# Shaping an antibody against a Microviridae nonstructural protein

The starting design is an antibody Fv whose heavy and light chains sit against neighbouring patches of a nonstructural protein from Microviridae sp. All structures and changes in binding described here come from computer prediction, with no laboratory measurement.

Target sequence: MKNSEKQKSPIQNLYGIYDVKAGRYFPPFTNENHKTAVRAFRSMANSEESLIAKNPEDFRLFHFGDFDPNDGQIDALDQPFHVCDAMDFFREQNPTESTSIEHLIL

Starting design: VH: QVQLQQSGAELSKPGASVKMSCKASGYTFTSYWMHWIKQRPGQGLEWIGYIYPSRGLTEYNQNFKDKATLTADKSSSTAYMELSSLTSEDSAVYYCARGQPVLDYWGQGTTLTVSS VL: DIQLTQSPSSLAVSAGDNVTMSCKSSQSVGDDEENFYFLAWYQQKPGQSPKLLIYWAKKRFSGVPDRFTGSGSGTDFTLTISRVQVEDLAIYYCHQFDDGYTFGGGTKLEIK

Predicted starting complex, target first:
Amino acid sequence: MKNSEKQKSPIQNLYGIYDVKAGRYFPPFTNENHKTAVRAFRSMANSEESLIAKNPEDFRLFHFGDFDPNDGQIDALDQPFHVCDAMDFFREQNPTESTSIEHLIL
Amino acid sequence: QVQLQQSGAELSKPGASVKMSCKASGYTFTSYWMHWIKQRPGQGLEWIGYIYPSRGLTEYNQNFKDKATLTADKSSSTAYMELSSLTSEDSAVYYCARGQPVLDYWGQGTTLTVSS
Amino acid sequence: DIQLTQSPSSLAVSAGDNVTMSCKSSQSVGDDEENFYFLAWYQQKPGQSPKLLIYWAKKRFSGVPDRFTGSGSGTDFTLTISRVQVEDLAIYYCHQFDDGYTFGGGTKLEIK
Repeated sequence: MKNSEKQKSPIQNLYGIYDVKAGRYFPPFTNENHKTAVRAFRSMANSEESLIAKNPEDFRLFHFGDFDPNDGQIDALDQPFHVCDAMDFFREQNPTESTSIEHLIL
Repeated sequence: QVQLQQSGAELSKPGASVKMSCKASGYTFTSYWMHWIKQRPGQGLEWIGYIYPSRGLTEYNQNFKDKATLTADKSSSTAYMELSSLTSEDSAVYYCARGQPVLDYWGQGTTLTVSS
Repeated sequence: DIQLTQSPSSLAVSAGDNVTMSCKSSQSVGDDEENFYFLAWYQQKPGQSPKLLIYWAKKRFSGVPDRFTGSGSGTDFTLTISRVQVEDLAIYYCHQFDDGYTFGGGTKLEIK
């Protein structure tokens, strides 16, 4: 930039949600980091009407690589890296008494 | 097979500088971050910094900002760390490790000995 | 800076025992509402570099035996090794990568 350096946007992370039943990913999306991506994924998994909310056992979040919003360059990982499963949020929100067996071993 | 091959052991004098290397193979060098970690004998692990080779971005532990300089050569898939103004406290094993951001593969380590 | 305190600093057990070791952080290393933590466990055998065992606090890395289990939440994290084997002799480090990059001091596991 000839007048001054523009403030560069931070490198973003590229993610995808894998549908195990369909054997394919939803269109990819970006987020600032894994923490914000997990929050976004959880929001989708808790949305009524969403396919993810209705079938959480079928959806998994993966990290694809980096995206530079300043020039549009994508640096893809050699393989998607697993972040979390939609079922993890179902178990957390509605903690079951599934540990009753382990508790009874007392 | 992901492999990080580090340069050989170094023997240096106080006040000098040393530059060590970490050659990556078996994966796309520019798609992953390269971290450097220090381990002194009988002590734990201390993070030094990282470089993102695709962009030349670096970040350093505050304790190493005046000690370490991280660079990378994309054409040879090699990351470098230079340590300056060496003291006996710099005697350690130094590791490179690949991250996204989980540090999943580590080099074999480079031993640096700084003796008077 | 987030500090990680591991305990015990060392322990010695017999092959076949179950062992548990602790990693406590000075503050959250993730998102408690999402139960998602930037915490990993590494194994360093004598004369070797560290190897990743567990990431996201609970997920085993590829090739890691299921006798290694990560657990915990908030600031308290645990690595459990069931049916310890002779090859498990190592120092175990926890590592946080939420804010900065810090390692715990390590827990040395010896096999009697």

Numbering runs sequentially along each chain. The heavy chain faces an acidic stretch of the target: heavy Tyr52 hydrogen-bonds to Asp66 and Asp75, and heavy Arg55 forms salt bridges with Asp68 and Asp75. The light chain meets a target helix carrying His34, Lys35, Val38, Arg39 and Arg42, and a strand carrying Phe81, His82 and Val83.

Each trial modifies the best design so far, and its swaps are kept only if the prediction improves.

## Trial 1

Is a variant with heavy Q100E, light G30Y and light E34T worth synthesizing for tighter binding?

No, it is predicted to bind far worse. Before the swaps, heavy Gln100 rests against target Leu77 and Phe81, light Gly30 grazes target Lys35, and light Glu34 pairs with target Arg42. The variant has no reliable pose, so its contacts cannot be read and no single swap can be blamed.

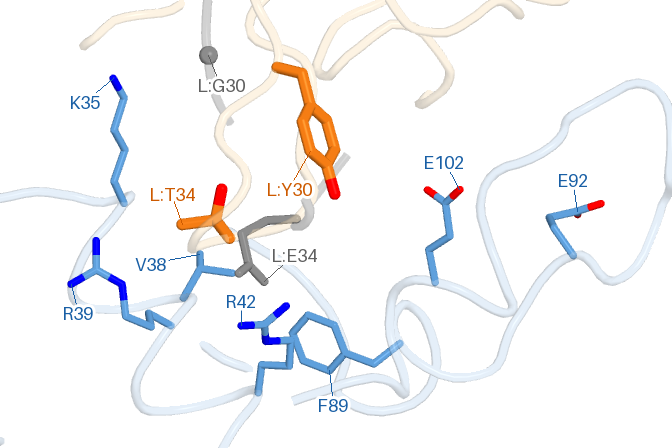
Light E34T and G30Y near target Lys35, Val38, Arg39 and Arg42, with old side chains gray, new ones orange and target residues blue. These views use one predicted model apiece and draw its polar contacts as dashes; only those that persist from model to model count as bonds in the text.

## Trial 2

Does light F36I favour or disfavour binding?

It disfavours predicted binding. Light Phe36, in CDR-L1, lies against both Val38 and Val83 of the target, whereas isoleucine reaches only Val38. A new salt bridge from light Asp31 to target Arg39 does not compensate. The broad ring seems better suited to spanning the helix and the strand.

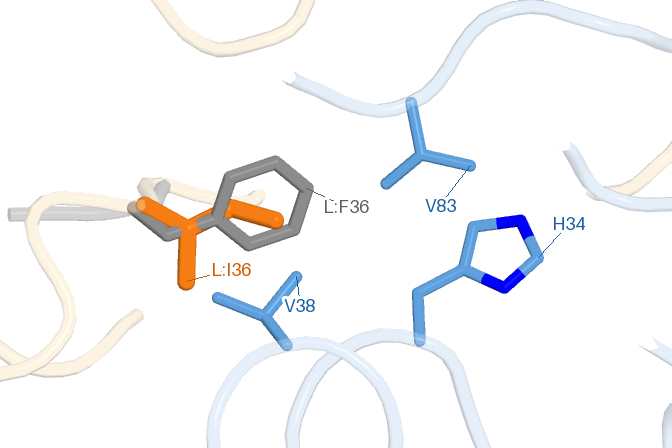
Light F36I beside target His34, Val38 and Val83.

## Trial 3

Do heavy R55T, light F36L and light Y55V tighten or loosen the modelled complex?

They loosen it greatly, leaving no dependable pose. The swaps remove the heavy Arg55 charge that pairs with target Asp68 and Asp75, the light Phe36 ring, and the framework ring of light Tyr55 that leans on target Phe81. Any of these losses could matter.

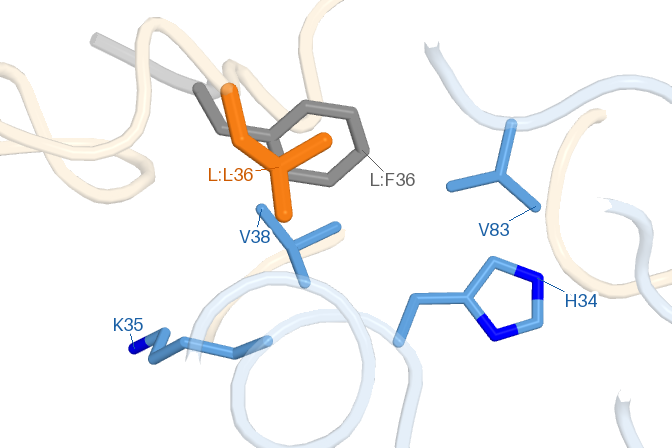
Light F36L, laid onto the earlier design's pose, near target His34, Val38 and Val83.

## Trial 4

Would heavy R55Y, light F36L and light Y55F be worth making together?

No, predicted binding is far worse, and the pose is uncertain. Light position 55 keeps a ring this time, but tyrosine at heavy 55 cannot form salt bridges with the target's aspartates, and light 36 is again a smaller leucine. Keeping that one ring is not enough.

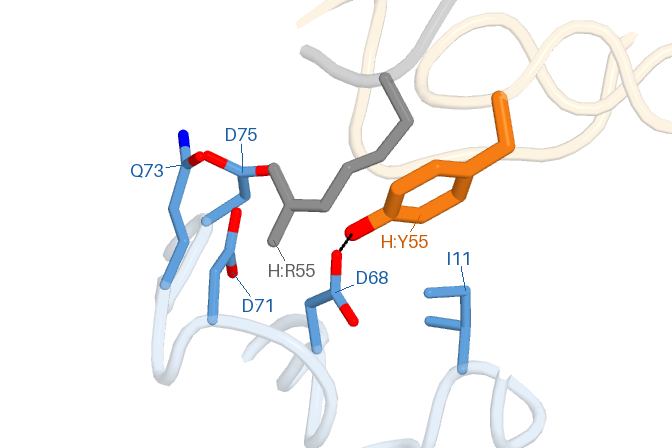
Heavy R55Y near target Asp68, Gln73 and Asp75.

## Trial 5

How do heavy T28Y, heavy T30Y and light D98Q bear on binding?

Together they disfavour it in the model. In CDR-H1, Tyr28 settles against target Leu77 and Asp78 and keeps the backbone hydrogen bond to Asp78, but loses threonine's side-chain bond. Heavy Tyr30 finds no lasting partner, where threonine brushed target Asp75.

In CDR-L3, neutral Gln98 gives up the salt bridge to target Lys35, and heavy Trp33 also loses its bond to target Asp66. The lost polar contacts plausibly outweigh the added packing.

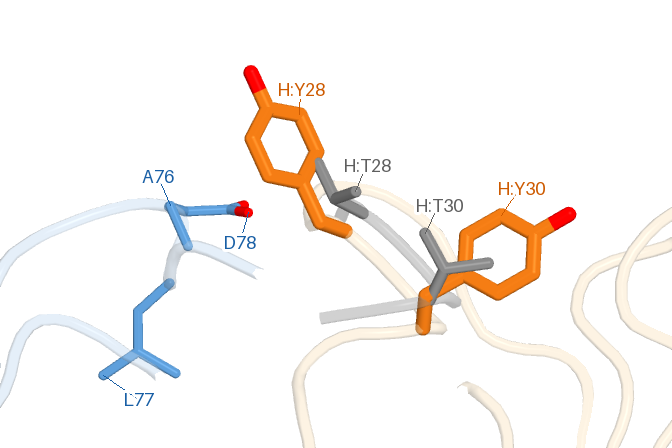
Heavy T28Y and T30Y near target Ala76, Leu77 and Asp78.

## Trial 6

Is the modelled complex tighter or looser with heavy S31R, heavy S54R and light G30R?

It is much looser, with no trustworthy pose. Heavy Ser31 originally hydrogen-bonds to the backbone of target Ala76, and heavy Ser54 to target Asp75. Arginine complements an acidic surface in charge, but may be too long to replace these short contacts. At light 30, it could also repel target Lys35.

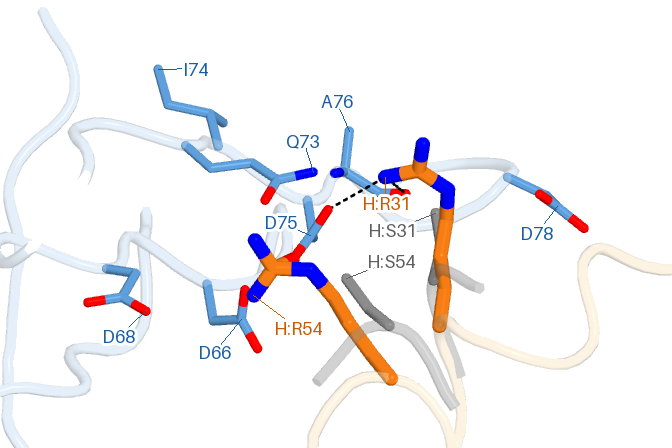
Heavy S31R and S54R near target Asp66, Asp68, Asp75 and Ala76.

## Trial 7

Does a variant with heavy W33Y, light E34Q and light K59G merit synthesis?

Yes, probably: it is predicted to bind better and becomes the best design so far. Light Gln34 still rests on target Val38 and Arg39, and replaces the salt bridge to Arg42 with a hydrogen bond. Heavy Tyr33 loses tryptophan's bond to target Asp66. Light Gly59 gives up contact with target His82, but also removes a positive charge near target Arg60.

Elsewhere, light Tyr55 engages target His82, while heavy Gln100 leaves target Phe81 and gains a backbone hydrogen bond to His63. The benefit cannot be assigned to one swap.

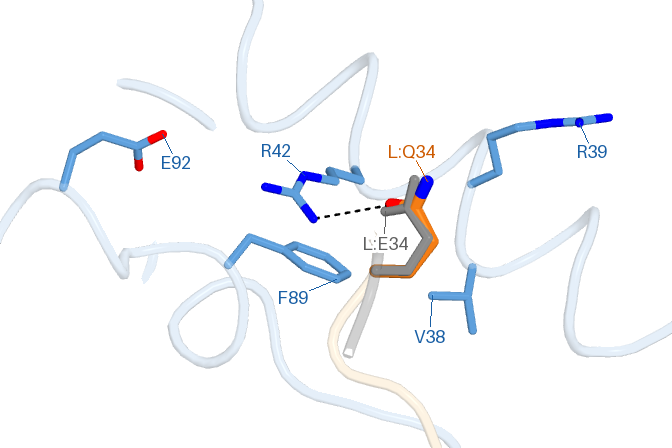
Light E34Q beside target Val38, Arg39 and Arg42.

## Trial 8

Do heavy P101G, light N35I and light F36Y work for or against binding?

They strongly disfavour predicted binding. In CDR-H3, Gly101 loses proline's contact with target His34 and probably makes the loop more flexible. Light Tyr36 retains only target Val38, where phenylalanine also meets His34, Val83 and Cys84. Light Ile35 reaches target Phe89, a contact asparagine lacks, and new salt bridges form nearby, but these gains apparently cannot replace the lost packing.

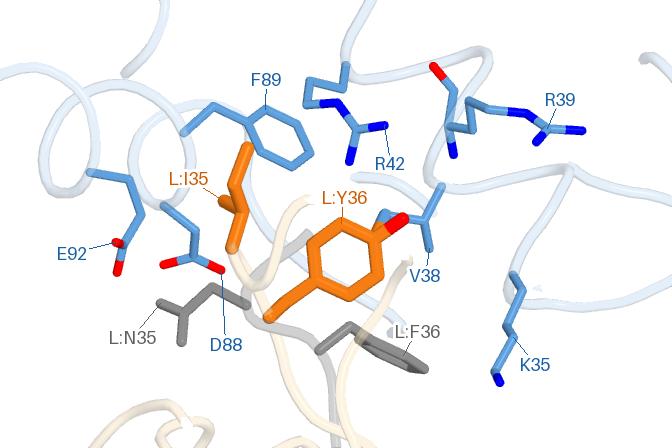
Light F36Y and N35I near target Val38, Arg39, Arg42 and Phe89.

## Trial 9

In the model, do heavy S54A, heavy Q100K and light F36Y tighten or loosen the complex?

They loosen it sharply. Heavy Ala54 lacks the hydroxyl that bonds to target Asp75. Heavy Lys100 lies against target His63 and Leu77 but loses the backbone bond to His63. Light Tyr36 keeps most of phenylalanine's contacts, though not target His34. Several small losses may be adding up.

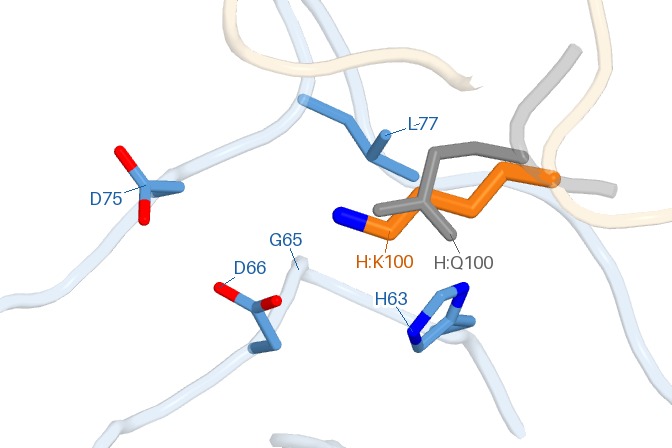
Heavy Q100K near target His63, Asp66 and Leu77.

## Trial 10

Is light Q34T worth synthesizing?

Yes, likely so: predicted binding improves, making this the best design so far. Light Thr34 gives up glutamine's hydrogen bond to target Arg42 and instead fits against Val38, Arg39 and Arg42. Light Asp31 now forms a salt bridge with target Arg39, and light Glu33 with both arginines, although light Tyr55 lets go of target His82.

A short, neutral side chain may leave its acidic neighbours room to reach the helix. Threonine here was also part of trial 1, which suggests that the other swaps, or the different background, caused that drop.

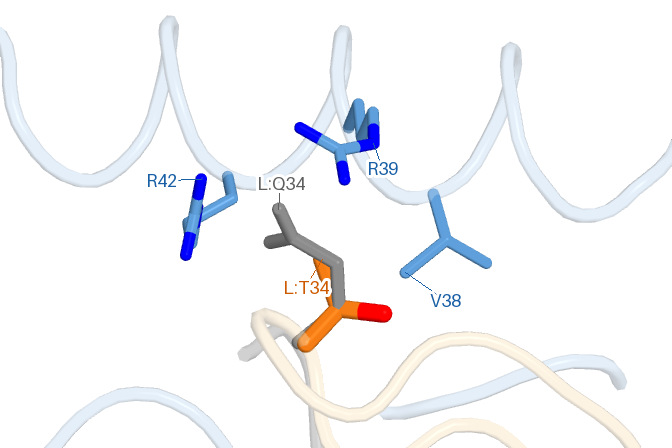
Light Q34T against target Val38, Arg39 and Arg42.

## Trial 11

Is binding favoured or disfavoured by heavy Y32F, heavy R55T and light F36I?

It is heavily disfavoured in the prediction, and no convincing pose emerges. Heavy Phe32 lacks the hydroxyl with which tyrosine bonds to the backbone of target Asp78, and heavy Thr55 cannot keep the salt bridge to target Asp68. Light F36I already weakened predicted binding alone, but its share here is unknown.

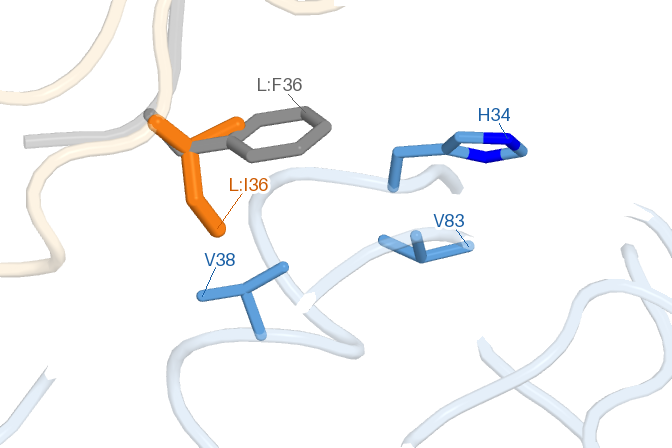
Light F36I, laid onto the earlier design's pose, near target His34, Val38 and Val83.

## Trial 12

Does light T34E tighten or loosen the computed complex?

It loosens it. Glutamate touches the same three target residues as threonine and restores the salt bridge to Arg42, while light Tyr55 regains target His82. However, light Asp31 and Glu33 both lose their salt bridges to target Arg39. Another long, acidic side chain may compete with its neighbours in this already acidic loop.

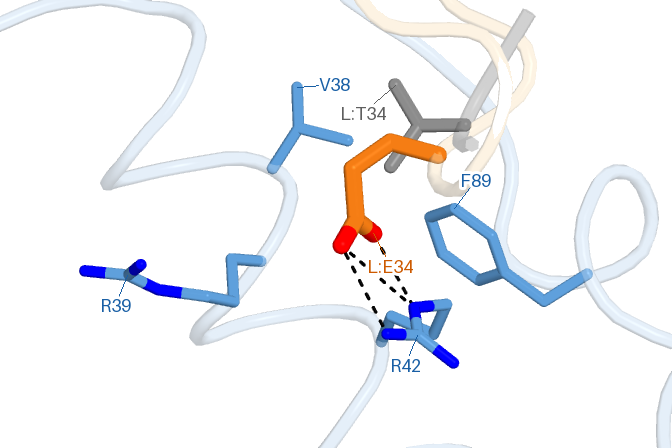
Light T34E beside target Val38, Arg39 and Arg42.

## Trial 13

Should heavy T30K, light D31Y and light D98G be synthesized together?

No, the variant is predicted to bind far worse. Heavy Lys30 gains a salt bridge to target Asp75, but heavy Tyr52 loses its bond to that residue. Light Tyr31 leans on target Lys35 and trades a salt bridge to Arg39 for a hydrogen bond, while light Gly98 loses the salt bridge to Lys35. Removing two acids that face the basic helix is a plausible cause.

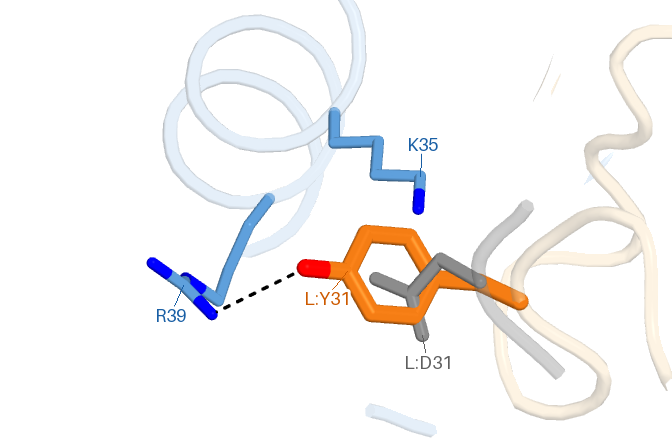
Light D31Y near target Lys35 and Arg39.

## Trial 14

What do heavy Y52H, light F38L and light G59K do for binding?

They favour predicted binding, and all three enter the best design so far. In CDR-H2, His52 keeps the hydrogen bond to target Asp66 but not to Asp75. Light Leu38 stays on target Lys35 and releases His34, which heavy Pro101 now contacts. Light Lys59 returns and hydrogen-bonds to target His82, and light Trp56 gains a bond to the backbone of target Val83.

The smaller side chains may let nearby loops settle closer, though no swap is isolated. Lysine's return also cautions against crediting K59G for trial 7.

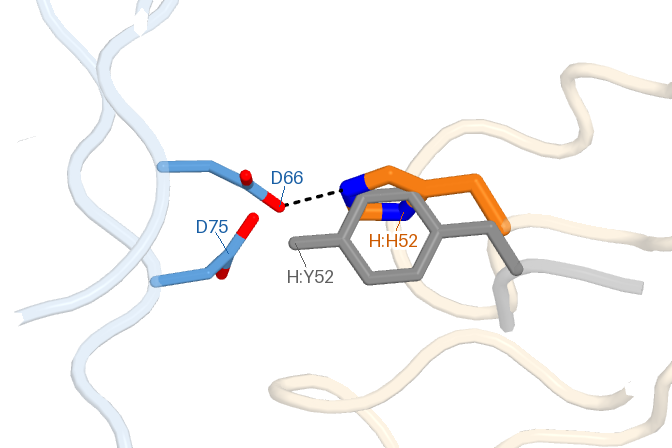
Heavy Y52H beside target Asp66 and Asp75.

## Trial 15

Does heavy Y27L make the modelled complex tighter or looser?

Neither; it is about the same, so the swap is not kept. Tyrosine and leucine both only skim target Asp78, suggesting that this CDR-H1 position contributes little directly. Heavy Tyr32 gains contact with Asp78 without an evident benefit.

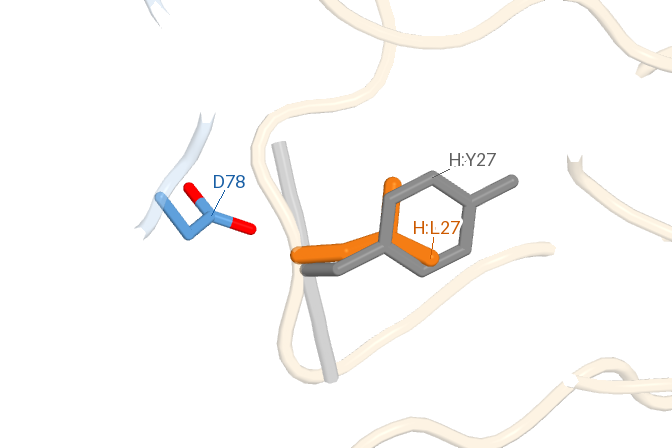
Heavy Y27L near target Asp78.

## The final design

The best design overall comes from trial 14. It differs from the start by heavy W33Y and Y52H and light E34T and F38L. Its interface is confidently modelled, and it is predicted to bind far better than the starting design.

Final sequence: VH: QVQLQQSGAELSKPGASVKMSCKASGYTFTSYYMHWIKQRPGQGLEWIGYIHPSRGLTEYNQNFKDKATLTADKSSSTAYMELSSLTSEDSAVYYCARGQPVLDYWGQGTTLTVSS VL: DIQLTQSPSSLAVSAGDNVTMSCKSSQSVGDDETNFYLLAWYQQKPGQSPKLLIYWAKKRFSGVPDRFTGSGSGTDFTLTISRVQVEDLAIYYCHQFDDGYTFGGGTKLEIK

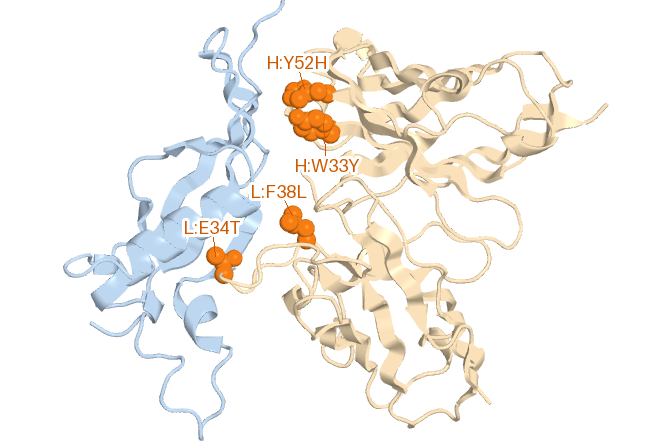
The final complex, with the target pale blue, the binder pale orange and side chains that differ from the start as orange spheres.

## What the target wants

On the heavy chain, the predictions favour positive and hydrogen-bonding groups facing the target's Asp66, Asp68, Asp75 and Asp78. Arg55 supplies the charge, while Thr28, Ser31, Tyr32, His52, Ser54 and Gln100 supply hydrogen bonds. Most of this evidence comes from combined swaps, so individual contributions remain uncertain.

On the light chain, they favour acids at 31, 33 and 98 facing target Lys35, Arg39 and Arg42, with a short, neutral threonine at 34. Light Phe36, Tyr55 and Trp56, with heavy Pro101 and Val102, cover target His34, Val38, Phe81 and Val83.

The clearest things to avoid, each tested alone, are isoleucine at light 36 and glutamate in place of threonine at light 34. More tentatively, the predictions argue against removing heavy Arg55 or light Asp98, and against replacing small polar residues with bulky ones. An added salt bridge is best judged alongside the contacts it may displace.